The target is prefoldin subunit alpha from the TACK group.

Target sequence: MSTEIHTYKTASELVKELDDEISRIKSLLGDYLRRLDEVRVKLEKMKKTQEALTKLTGGKVTGIKASQDSQVLDLMGLRVVVNASPEEEASTLEESIKTLQDKLNTLQRVRKALEPLSTLEEAGTSITVVKNDGIPTKILLKL

Starting minibinder sequence: GPPRTVKPDDPRYRKFLRRYRAALESAEDSEEAREGAYMYMDDDGNFVLFDSVEDLEEYARRQAQ

All structures and binding outcomes described here are computed by a model, and none has been measured.

The first variant carries the swaps D9R and L56F, and is predicted to diminish binding sharply relative to the start. Beforehand, the binder's loop residue D9 has no steady partner, and L56 in helix 3 only grazes the target's N105. Afterwards, the binder cannot be placed on the target with confidence. Such sparse contacts do not explain the drop, and neither the charge reversal nor the bulkier ring can be singled out. The starting design stays.

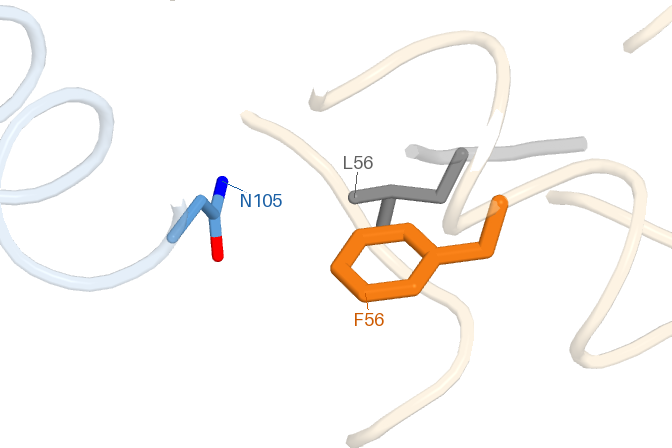
The L56F swap beside target N105, with the old side chain in gray, the new one in orange and target residues in blue. Each close-up shows one of several predicted models, with close polar atoms joined by dashes; the discussion ignores those that don't recur across predictions.

P8K alone is predicted to boost binding. The proline, in a binder loop, rests against the target's R40. The lysine instead has a backbone hydrogen bond with R40 and a salt bridge to target E94. These polar links probably outweigh the packing lost elsewhere, of binder R14 on target V41 and binder D43 on target K98. This becomes the best design so far, and K8 is carried forward.

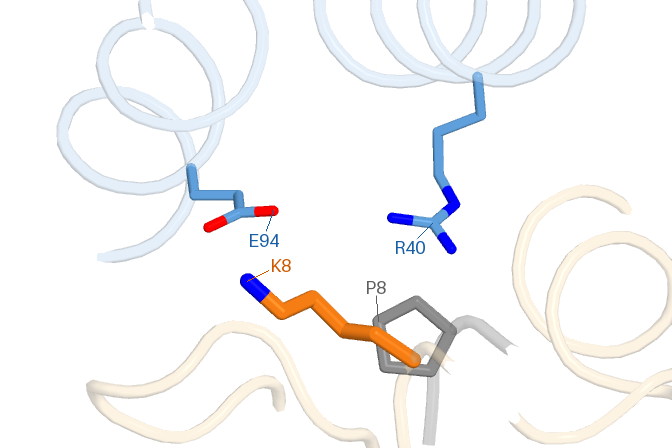
The P8K swap with target residues R40 and E94.

Adding R21H and Y40H is predicted to diminish binding greatly. In the best design so far, R21 in helix 1 lies across target G30, L33 and R34, while Y40 in strand 2 leans on target Q101 and hydrogen-bonds to D102. The variant has no reliable bound arrangement. Histidine may be too short to preserve the contacts at either site, and both swaps are dropped.

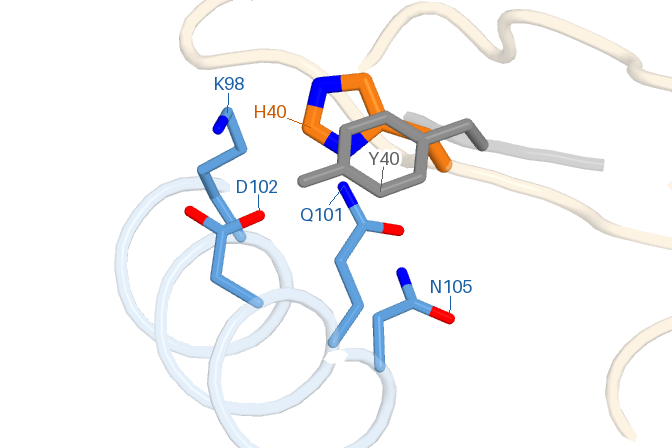
Y40H, with the variant laid onto the earlier design's pose, near target K98, Q101, D102 and N105.

With L56M, predicted binding is essentially unchanged. The leucine in helix 3 has no lasting target contact in this background, and the methionine only brushes target N105. Binder R61 also ceases to sit near the like-charged target R109, without evident benefit. This peripheral site seems to accept a flexible hydrophobic side chain of similar size, but the P8K design remains the best so far.

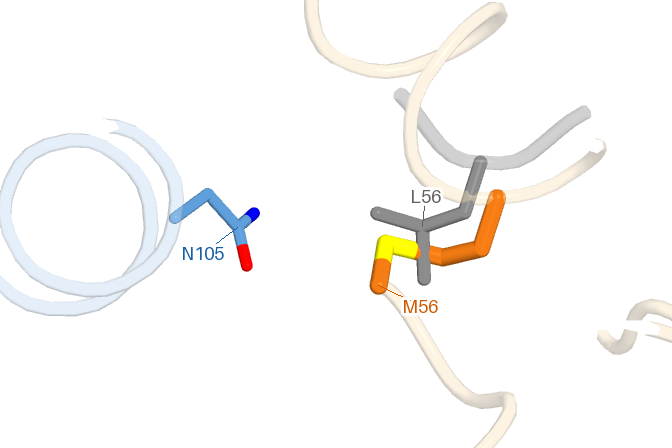
The L56M swap beside target N105.

The pair R21K and M41L is predicted to diminish binding by a wide margin. Binder K21 meets target G30, L33 and R34 just as the arginine does. In strand 2, L41 keeps the methionine's contact with target I97 and its backbone hydrogen bond to Q101, but no longer reaches E94. Elsewhere, binder R14 loses its salt bridge to target E44, binder K8 presses close to the positive target R40, and binder Y20 gains packing against Q101. A branched leucine may seat the strand differently from a slender methionine, though the swaps are not separated here. Neither is kept.

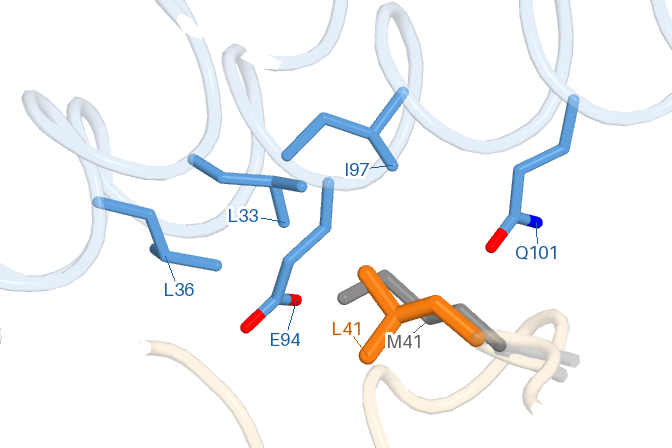
The M41L swap among target L33, L36, E94, I97 and Q101.

A variant with R14K and E57G is predicted to diminish binding steeply. R14, in helix 1, forms salt bridges with target D37 and E44 and lies against R40, whereas E57 in helix 3 hardly meets target R109. After the swaps, the model finds no convincing placement. Lysine keeps the charge but lacks arginine's broad, forked head, which may be needed to link both acids. Glycine could also loosen helix 3, so the cause stays open and the variant is set aside.

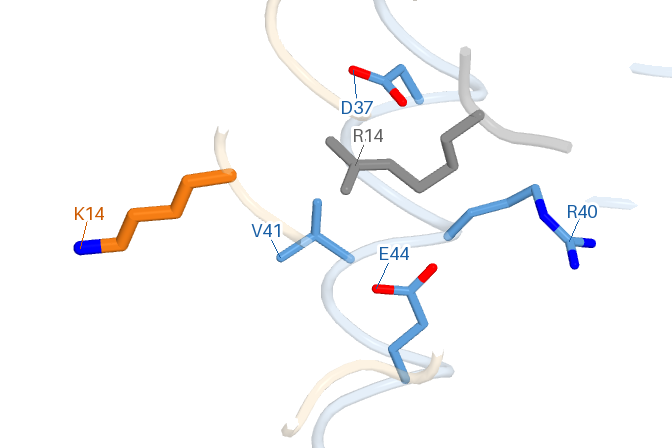
R14K, overlaid on the earlier design's pose, with target D37, R40, V41 and E44.

Together, L17S and Q63M are predicted to diminish binding severely. L17 in helix 1 nestles against target L33, L36 and D37, while Q63 in helix 3 has no regular contact. The altered binder has no dependable position on the target. The likelier cause is that a small, polar serine cannot cover the target's leucines, although Q63M is not tested separately. Both swaps are discarded.

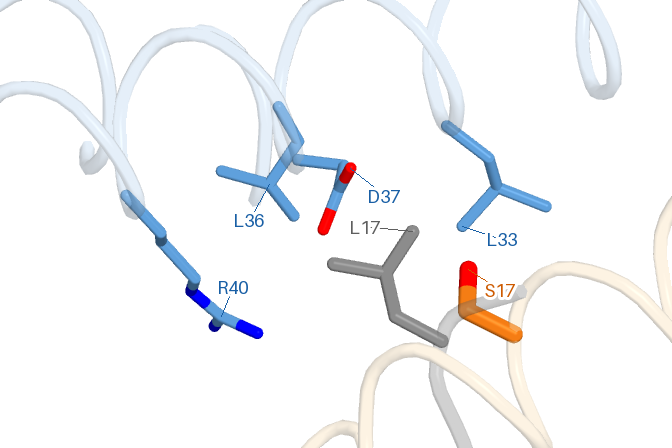
The L17S swap facing target L33, L36, D37 and R40.

Combining L24H with R61K is predicted to diminish binding substantially. In helix 1, the leucine's contact with target L29 gives way to a histidine contact with K26. In helix 3, K61 avoids the arginine's close approach to target R109 but finds no partner. Binder K8 also trades its backbone hydrogen bond to target R40 for simple packing, and binder R14 loses target E44. Any relief of charge repulsion appears too small to offset these changes, and the P8K design stands.

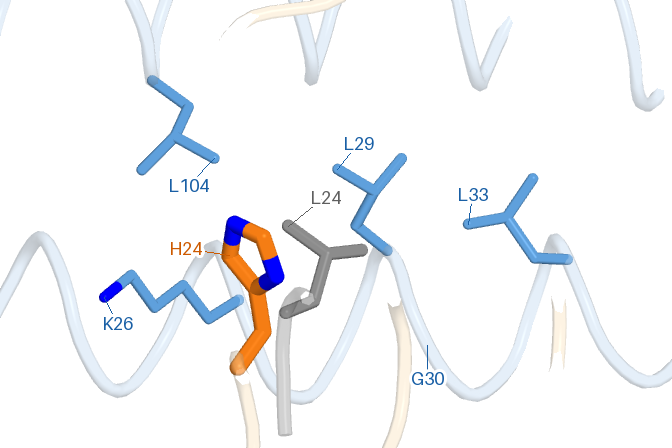
The L24H swap with target K26, L29, G30, L33 and L104.

On its own, L24S is predicted to diminish binding drastically. The leucine sits against target L29, and with serine in its place no trustworthy complex emerges. Because this is a single swap, the effect belongs to binder position 24. Taken with the histidine variant, it suggests that this site needs nonpolar bulk. The serine is not retained.

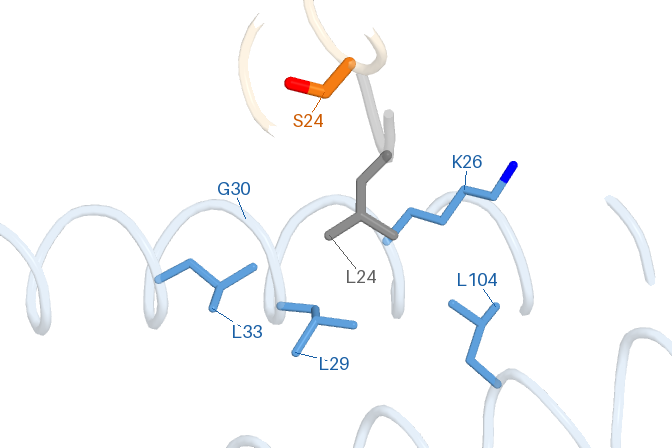
L24S, superimposed on the earlier design's pose, with target K26, L29, G30, L33 and L104.

The swaps R14E and D42E are predicted to diminish binding heavily. Binder R14 ordinarily pairs with target D37 and E44, and D42 in strand 2 only skims target K98. The variant's placement is too uncertain to assign contacts. A glutamate facing those target acids would be expected to turn attraction into repulsion, but the longer side chain at binder position 42 may contribute too. Neither swap goes forward.

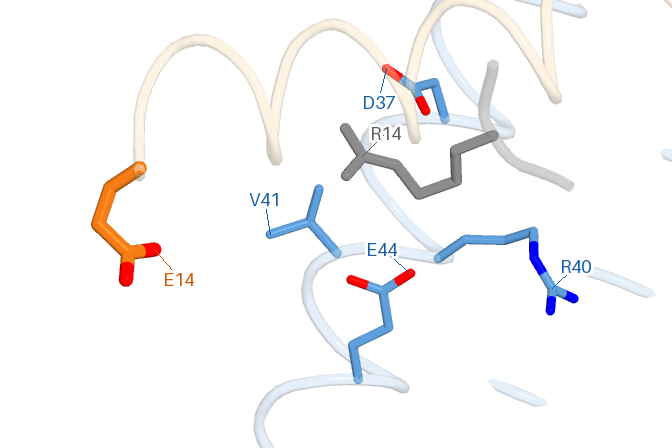
R14E, laid onto the earlier design's pose, near target D37, R40, V41 and E44.

L24F together with L56M is predicted to boost binding. Where the leucine at binder position 24 meets only target L29, the phenylalanine spreads over K26, L29, L33 and L104. M56 again just grazes target N105, and binder R61 again loses its like-charge approach to target R109. Since L56M alone makes no appreciable difference, the ring probably supplies the gain by filling a largely hydrophobic patch between the target's helices. Both swaps join K8 in the best design so far.

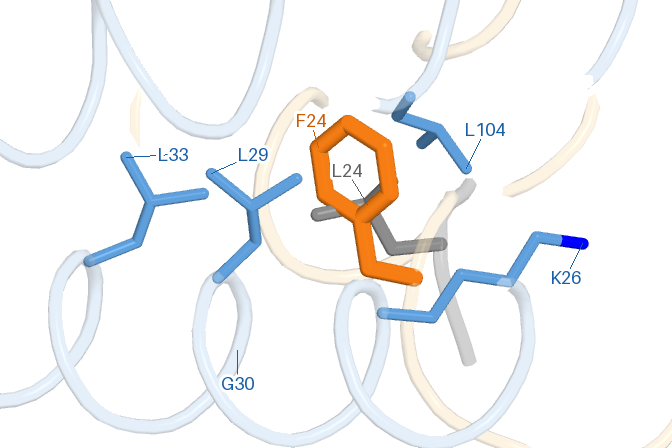
The L24F swap with target K26, L29, G30, L33 and L104.

On that background, Y38R and Y40Q are predicted to boost binding. Binder position 38, in helix 2, has no steady target contact as either tyrosine or arginine. In strand 2, Y40 lies against target K98 and Q101 and hydrogen-bonds to D102, whereas Q40 stays against Q101 and hydrogen-bonds to both Q101 and N105. A glutamine amide, able to donate and accept hydrogen bonds, plausibly suits these target amides, but this variant cannot divide the credit. It becomes the best design so far, with R38 and Q40 both kept.

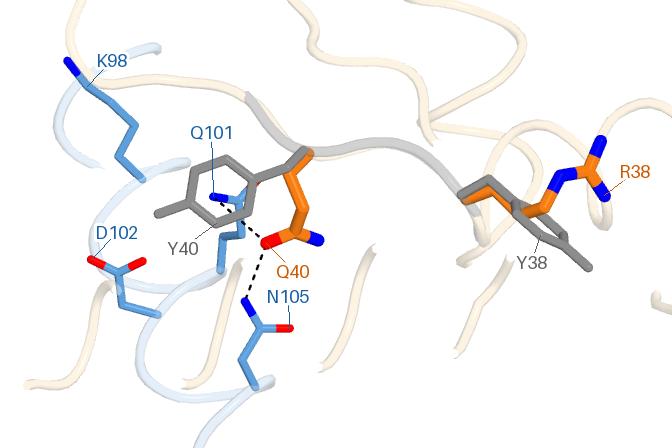
The Y40Q and Y38R swaps with target K98, Q101, D102 and N105.

Restoring the tyrosine with Q40Y leaves predicted binding about level. The glutamine's hydrogen bonds to target Q101 and N105 go, and the ring again rests on K98 and Q101 while bonding to D102. With binder R38 present, the two arrangements seem interchangeable. The preceding gain therefore cannot simply be assigned to glutamine, and any role for R38 is not explained by its contacts. Q40 stays.

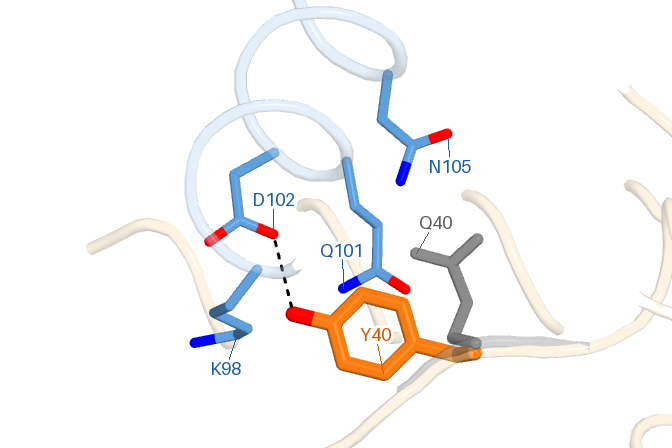
The Q40Y swap with target K98, Q101, D102 and N105.

The single swap D42Y is predicted to diminish binding dramatically. The aspartate in strand 2 has only a glancing contact with target K98, yet the tyrosine variant cannot be confidently positioned. The contacts do not account for this. A small acid may help shape this part of the binder, which would also fit the drop in the variant containing D42E. The aspartate is retained.

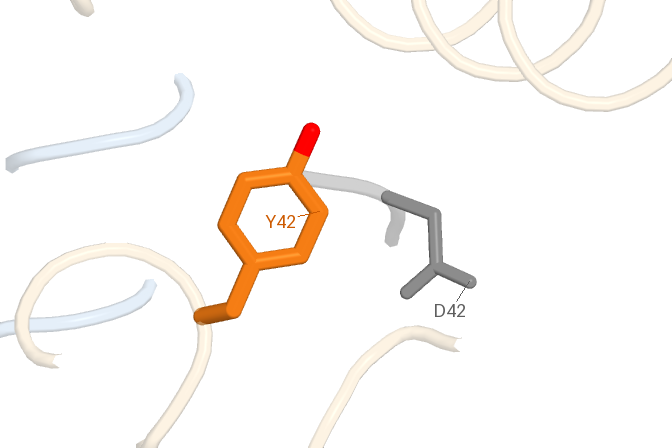
D42Y, overlaid on the earlier design's pose, with no target residue near enough to be drawn.

R21Q has little effect on predicted binding. The glutamine in helix 1 lies against target L33 and R34 as the arginine does, without bringing a positive charge close to R34. Packing thus seems to matter more here than charge. This hints that M41L and Y40H drive the losses in the earlier pairs involving binder position 21, though lysine and histidine need not behave like glutamine. The best design so far keeps R21.

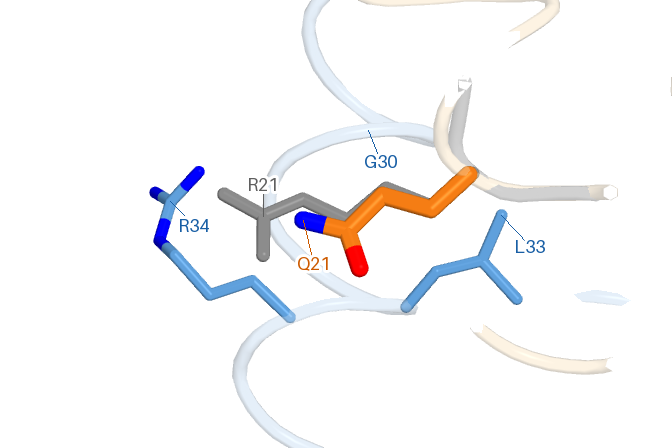
The R21Q swap beside target G30, L33 and R34.

A variant with P3V and Q40Y is predicted to bind about as well as the best design so far. Binder position 3, in a loop, makes no consistent target contact as proline or valine. Y40 once more exchanges hydrogen bonds to target Q101 and N105 for one to D102, with its ring against K98 and Q101. Both swaps appear tolerated, and neither is adopted.

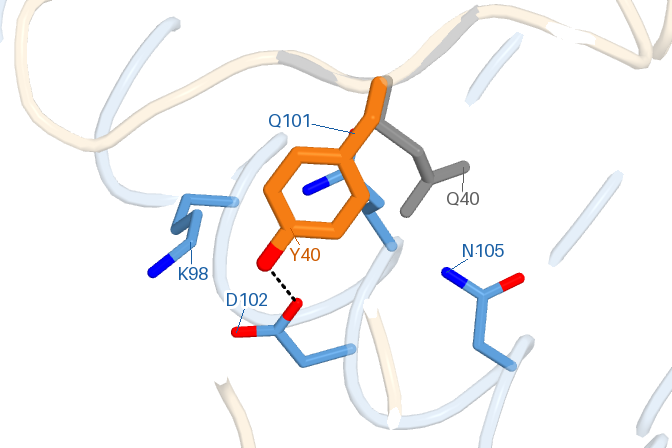
The Q40Y swap in this variant, with target K98, Q101, D102 and N105.

The best design overall carries P8K, L24F, Y38R, Y40Q and L56M. Together they are predicted to boost binding greatly over the start, and the interface is modelled with confidence.

Final sequence: GPPRTVKKDDPRYRKFLRRYRAAFESAEDSEEAREGARMQMDDDGNFVLFDSVEDMEEYARRQAQ

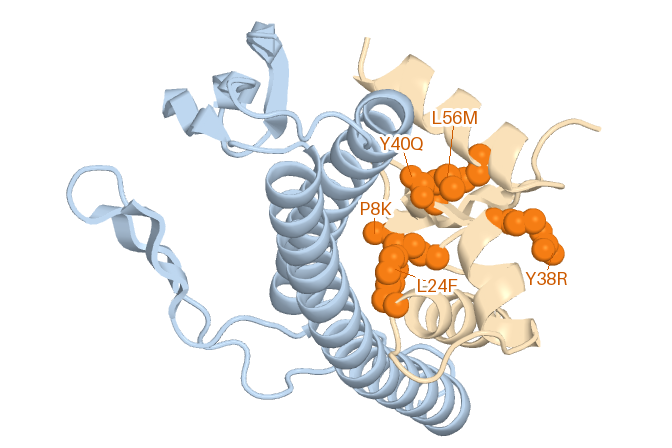
The whole final complex, with the target in pale blue, the binder in pale orange and side chains that differ from the start as orange spheres.

Against this target, the predictions favor a binder whose helix 1 covers the exposed leucines. Binder position 17 suits a leucine against target L33 and L36, and position 24 does best with a large nonpolar ring reaching L29, L33 and L104. Binder Y20 adds packing on target L33 and a hydrogen bond to Q101, while position 21 accepts arginine or glutamine. Beside this patch, the predictions favor positive side chains facing the target's acids: arginine at binder position 14 for D37 and E44, and lysine at position 8 for E94, with binder Y13 resting on target R40.

In strand 2, the favored residues are a hydrogen-bonding glutamine or tyrosine at position 40, methionine at 41 against target E94 and I97, and aspartate at 42. Helix 3 lines the edge in the final model, where binder E57 pairs with target K112, and binder A60 and R61 touch target N105 and R109, respectively. The predictions argue most directly against serine at binder position 24 and tyrosine at 42. With less certainty, because the evidence comes from paired swaps, they also disfavor replacing R14, putting a small polar residue at 17, using histidine at 24 or 40, and placing leucine at 41.